The target was a pyruvate:ferredoxin oxidoreductase core domain-containing protein from Chloroflexota.

Target sequence: MGIIASGSADPAVQEARDLLAKQGIKTDYLRIRSLPFDTEVEDFLKKHEQLVVLDINRDGQLNQLLTMTYPVYSEKTTSLAHLDGLPLNAKWVETHILSLVEVK

Starting nanobody, numbered sequentially along the chain: QVQLQESGGGLVQAGGSLRLSCAASGGIDSDAPMGWFRQAPGKEREFVAASGWSSRFTYYADSVRGRFTISRDNAKNTVYLEMNSLKPEDTAVYYCAAIDSYITNLRRAKFYDFWGQGTQVTVSS

This is the structural model for those sequences.
Amino acid sequence: MGIIASGSADPAVQEARDLLAKQGIKTDYLRIRSLPFDTEVEDFLKKHEQLVVLDINRDGQLNQLLTMTYPVYSEKTTSLAHLDGLPLNAKWVETHILSLVEVK
Amino acid sequence: QVQLQESGGGLVQAGGSLRLSCAASGGIDSDAPMGWFRQAPGKEREFVAASGWSSRFTYYADSVRGRFTISRDNAKNTVYLEMNSLKPEDTAVYYCAAIDSYITNLRRAKFYDFWGQGTQVTVSS
Repeated sequence: MGIIASGSADPAVQEARDLLAKQGIKTDYLRIRSLPFDTEVEDFLKKHEQLVVLDINRDGQLNQLLTMTYPVYSEKTTSLAHLDGLPLNAKWVETHILSLVEVK
Repeated sequence: QVQLQESGGGLVQAGGSLRLSCAASGGIDSDAPMGWFRQAPGKEREFVAASGWSSRFTYYADSVRGRFTISRDNAKNTVYLEMNSLKPEDTAVYYCAAIDSYITNLRRAKFYDFWGQGTQVTVSS
């Protein structure tokens, strides 16, 4: 599973990844620093079978930009929007990523 | 309780056009993501088109791109599918669906919380 987020989410994502690793769930992480997107972004989208884009707005603006720029990867890209009005934290990130990891 | 009601299905000759409508009622946001799926006999339900939280963000299956257009009227809580240059392969039951969550993937049926009962579209050769 690949996780994509912007800088403001970085501390919460980093801690959540540690929590997920303790449960045997391996993740890769790409932090978007600037626009326009560079080739590192497309390479990351291409190499993962499942992608989660963490946004702090309802519309999932980072996800919309990614799926508009790289529509071929849109089916495997899920928008996860944090809107509860509380500071983003690792437990929230962990919980919602776990809900996306399906057990066959 | 959210309800979705499709209309506008029917029988049409190949090369013809239809406009499907889906009216949403109940407690769903007027700008919630909505989409169209279809299922032909003996086949799995497949994605056709979707409109995200903003009508600027529309998504289409490759098989319908350029022929079908999704649009919405937020004041009426209604989404439309204009289907042009119809082919026999477009014959299916067309389902309207809506998402009531901020965890979204508009191309995948499992992310849609509410579904209509479907409307039959039949394209004769």

All structures and effects on binding described here were computed, and none was measured in a laboratory.

## Trial 1: I103D

In the binder's CDR3, I103 rested against target L80 and L100. The I103D mutation was predicted to be deleterious relative to the starting design, which remained the parent. The variant could not be placed reliably, probably because a charged carboxylate is poorly suited to lying against leucines.

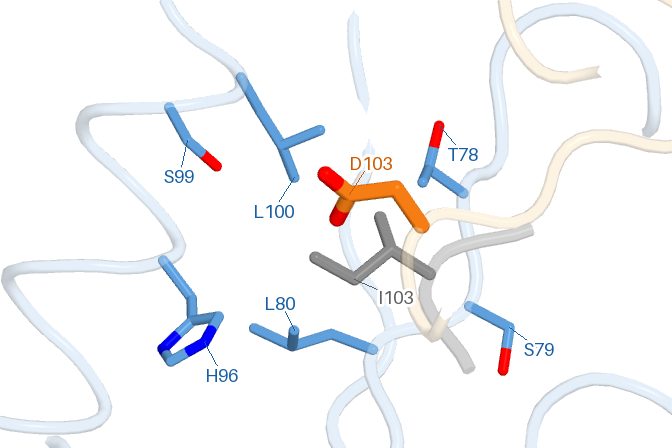
I103D overlaid on the parent's pose near target L80 and L100, with the old side chain gray, the new one orange and target residues blue. Here and below, any dashes link polar atoms that lie close in one sampled model; only those that persist from model to model count as bonds in the text.

## Trial 2: I103V

I103V shortened the same leucine-facing side chain while keeping it hydrophobic. This was computed to be unfavorable and was discarded. The binding geometry was uncertain, and valine may have been too short to cover the leucines.

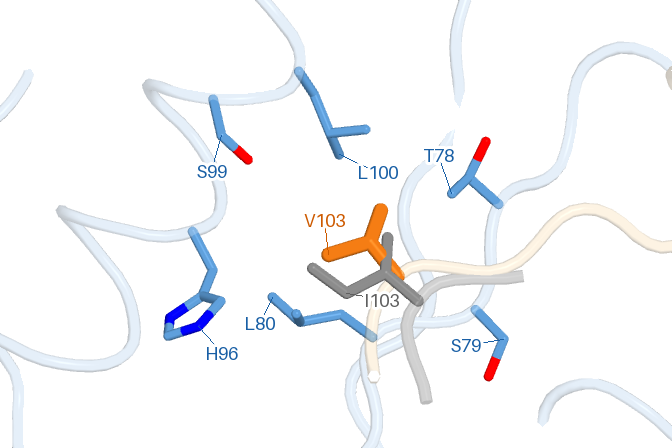
I103V with target L80, H96 and L100.

## Trial 3: S101G

CDR3 residue S101, which had no persistent target contact, became glycine. The mutation was predicted to be neutral and was not kept. Glycine made no lasting contact either, and neighboring Y102 lost its packing against target R58, apparently at little cost.

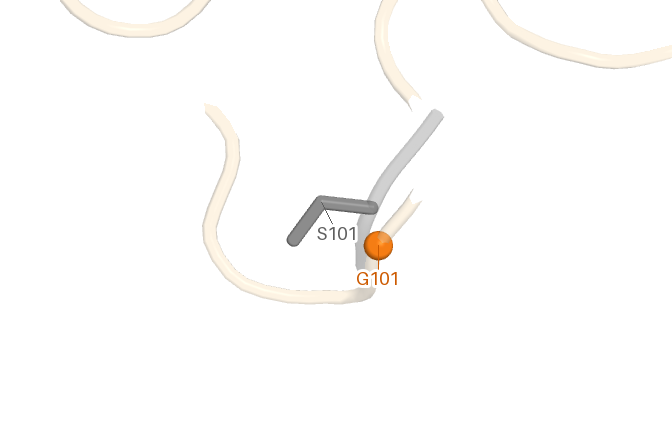
S101G, with no target residue close enough to be shown.

## Trial 4: Y59T

Y59T replaced a CDR2 tyrosine that only grazed target T67. The variant was expected to be a stronger binder and became the parent. T59 had no stable target contact, but binder N105 gained a hydrogen bond to target T78. The benefit may therefore have been indirect.

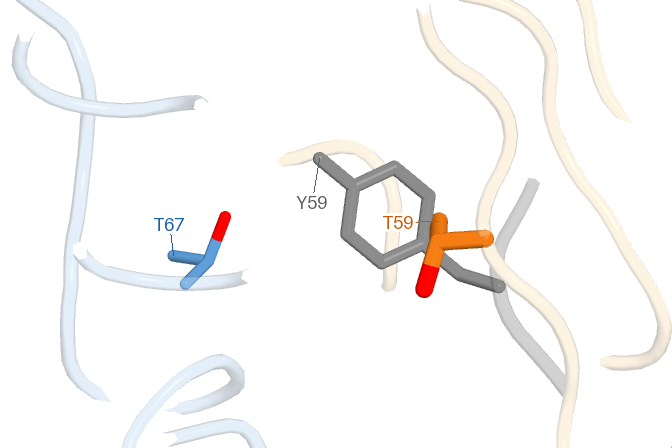
Y59T with target T67.

## Trial 5: F57G

F57, in CDR2, lay against the target helix at Q64 and M68. Replacing it with glycine was predicted to be neutral, and the parent was retained. G57 merely brushed Q64. Binder W53 lost a hydrogen bond to the target R58 backbone, and I103 lost contact with target L100. A new hydrogen bond from binder S54 to R58 may have partly compensated.

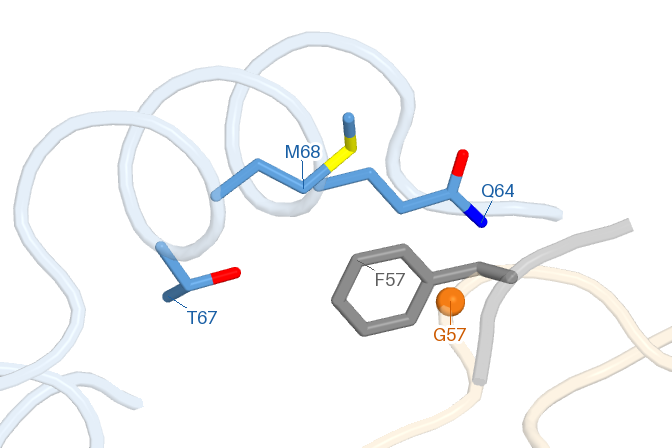
F57G with target Q64, T67 and M68.

## Trial 6: I103Y

I103Y put an aromatic ring in place of the isoleucine contacting target L80 and L100. The mutation was computed to be strongly unfavorable and was dropped. No dependable bound arrangement emerged, suggesting that CDR3, as it then stood, could not accommodate the ring.

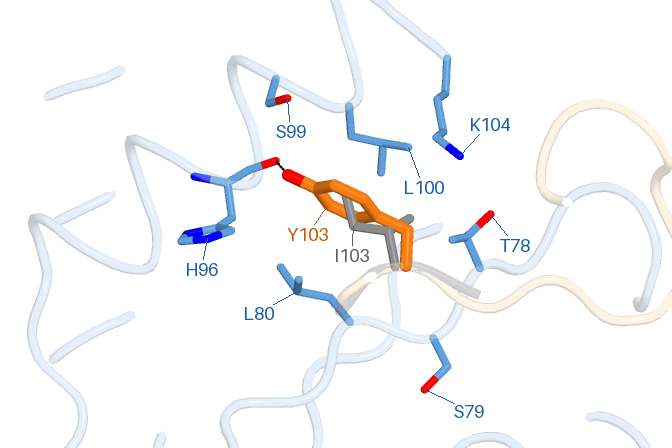
I103Y with target L80, H96 and L100.

## Trial 7: S54R

S54, a CDR2 residue without a sustained target contact, was changed to arginine. A weaker binder was expected, so the parent stood. R54 formed a salt bridge with target D59 but came close to the positive charge of target R58. Binder W53 lost its backbone hydrogen bond with R58 and its packing with D59, while R107 lost packing with target E75. Repulsion and these losses probably outweighed the salt bridge.

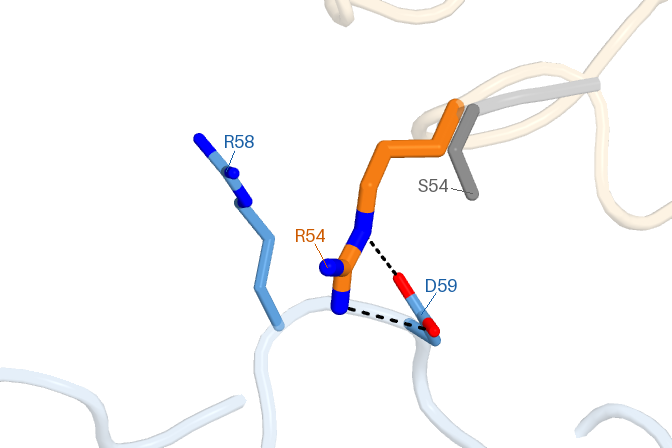
S54R with target R58 and D59.

## Trial 8: T104H

CDR3 residue T104 shared a main-chain hydrogen bond with S79 in a target strand. T104H was predicted to be strongly deleterious and was rejected. The model could not settle on a binding mode. Threonine's branched side chain favors an extended backbone, which histidine may have supported less well.

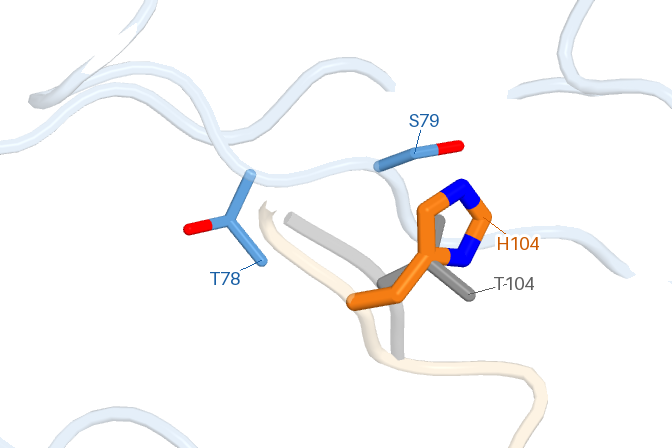
T104H with target T78 and S79.

## Trial 9: T104Q

The same threonine, paired with target S79, was next replaced by glutamine. This was computed to be unfavorable and was not adopted. The main-chain bond survived, and binder I103 gained contact with target H96, so the contacts did not explain the decline. Threonine's strand preference may again have mattered.

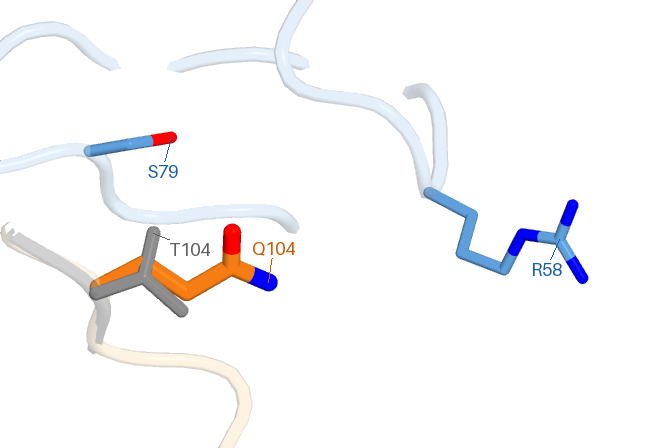
T104Q with target R58 and S79.

## Trial 10: D31Y

D31Y removed the charge from a CDR1 residue that formed a salt bridge with target R58. The predicted effect was neutral, leaving the parent unchanged. Y31 made only marginal contact with R58, and binder W53 lost its hydrogen bond to that residue's backbone. The salt bridge thus appeared dispensable.

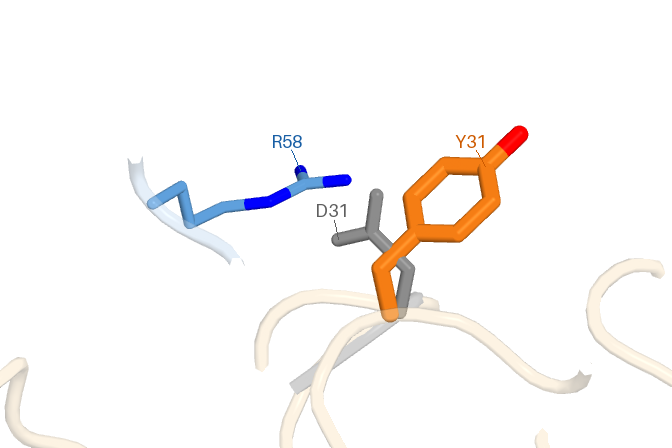
D31Y with target R58.

## Trial 11: F111D

F111, in CDR3, covered target T78, L100 and V103. With aspartate there, the variant was expected to be a much weaker binder and was discarded. Its placement was unreliable, plausibly because a small, charged group had replaced a ring on a largely nonpolar surface.

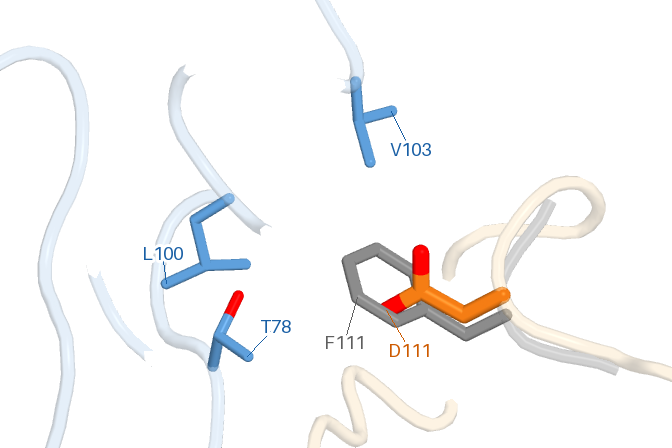
F111D with target T78, L100 and V103.

## Trial 12: F111M

F111M offered the same target patch a flexible, hydrophobic side chain. It was predicted to be deleterious, though less so than aspartate, and F111 was retained. The bound geometry was again uncertain, suggesting that the ring's broad, rigid shape mattered alongside hydrophobicity.

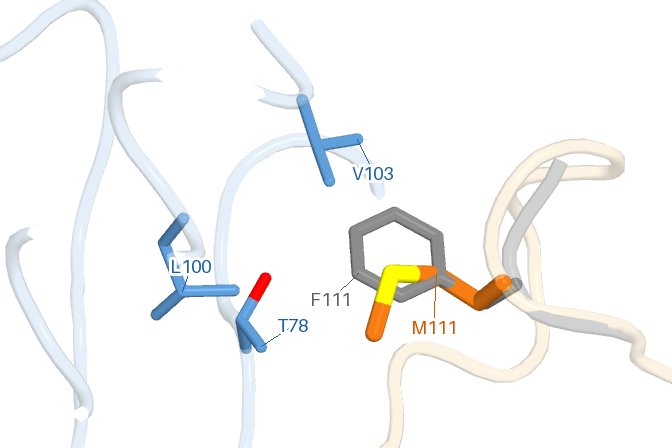
F111M with target T78, L100 and V103.

## Trial 13: Y102I

In the parent's CDR3, Y102 contacted target L83 and H96 and shared a main-chain hydrogen bond with A81. Y102I was computed to be favorable and was carried forward with Y59T. I102 kept that bond and nestled against target L80, A81 and L83. A compact, branched side chain probably suited both the nonpolar surface and the strand pairing.

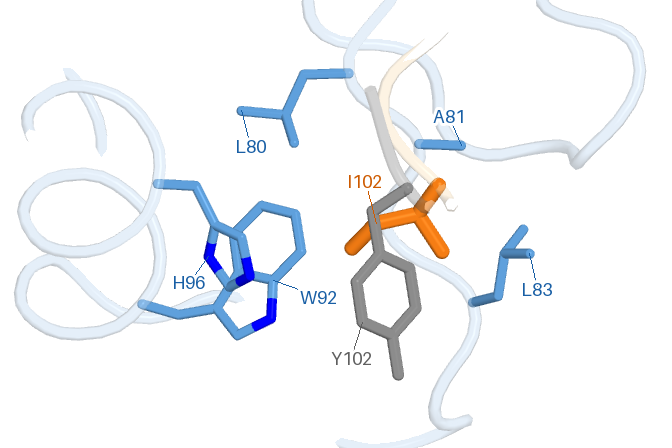
Y102I with target L80, A81, L83 and H96.

## Trial 14: D31E

D31E lengthened the acidic side chain paired with target R58. The mutation was predicted to be neutral and was not kept. E31 preserved the salt bridge, consistent with a tolerant position.

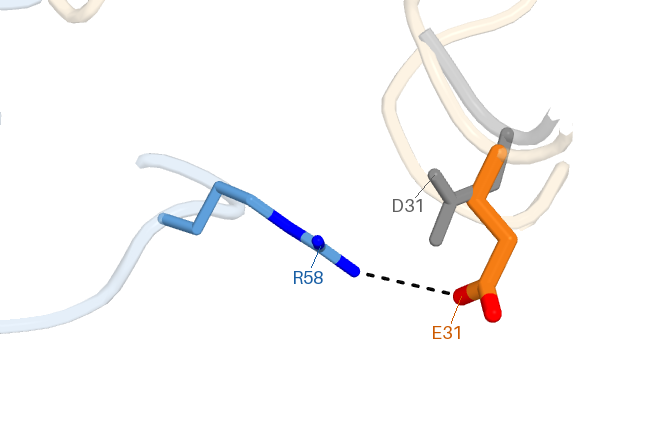
D31E with target R58.

## Trial 15: I103Y

I103, still against target L80 and L100, was again changed to tyrosine, now beside I102. The mutation was predicted to be beneficial, and the variant became the parent. Y103 contacted target L80, H96 and L100 and hydrogen-bonded to the H96 backbone, while I102 lost packing with A81. Only Y102I distinguished this background from that of trial 6. Since Y102 had also touched H96, the adjacent tyrosines may have competed for space.

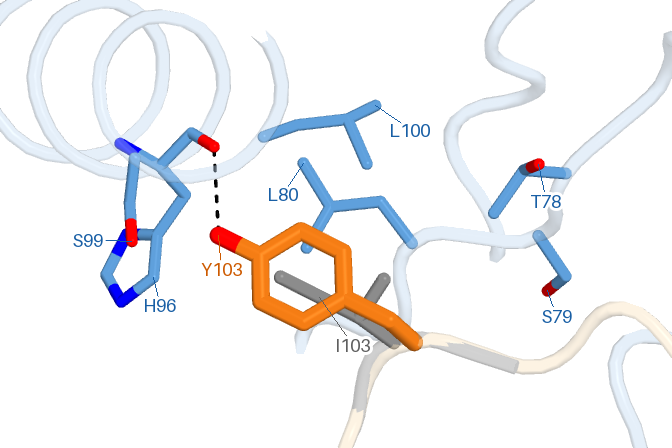
I103Y with target L80, H96 and L100.

## Trial 16: N105F

N105, in CDR3, hydrogen-bonded to the backbone of target E75 and T77, and both bonded to and lay against T78. N105F was computed to be strongly unfavorable and was rejected. No reliable complex was obtained, probably because phenylalanine is bulkier and cannot supply the amide's hydrogen bonds.

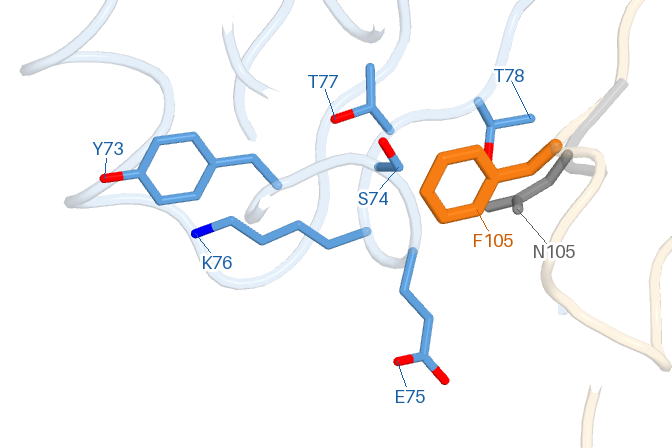
N105F overlaid on the parent's pose near target E75, T77 and T78.

## Final design

The best design, from trial 15, combined Y59T, Y102I and I103Y. It was expected to be a much stronger binder than the starting nanobody, and its interface was modelled with confidence.

Final sequence: QVQLQESGGGLVQAGGSLRLSCAASGGIDSDAPMGWFRQAPGKEREFVAASGWSSRFTTYADSVRGRFTISRDNAKNTVYLEMNSLKPEDTAVYYCAAIDSIYTNLRRAKFYDFWGQGTQVTVSS

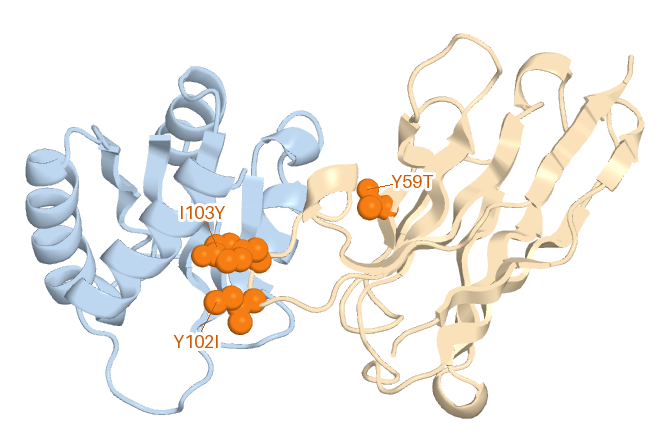
The final complex, with the target pale blue, the binder pale orange and side chains differing from the start as orange spheres.

The predictions favored an interface carried by CDR3, with the backbone of binder positions 102 and 104 paired to target A81 and S79. Branched residues, I102 and T104, suited this pairing. The target surface around L80, H96 and L100 favored tyrosine at binder position 103, but only once position 102 was isoleucine rather than tyrosine. Binder F111 supplied a ring against target T78 and L100, and N105 a small amide for the polar groups of target E75, T77 and T78.

Outside CDR3, threonine was preferred to tyrosine at binder position 59, while positions 31 and 57 tolerated the substitutions tried. The predictions argued against aspartate at 103 or 111, valine at 103, methionine at 111, longer residues at 104, phenylalanine at 105, and arginine at 54 beside target R58.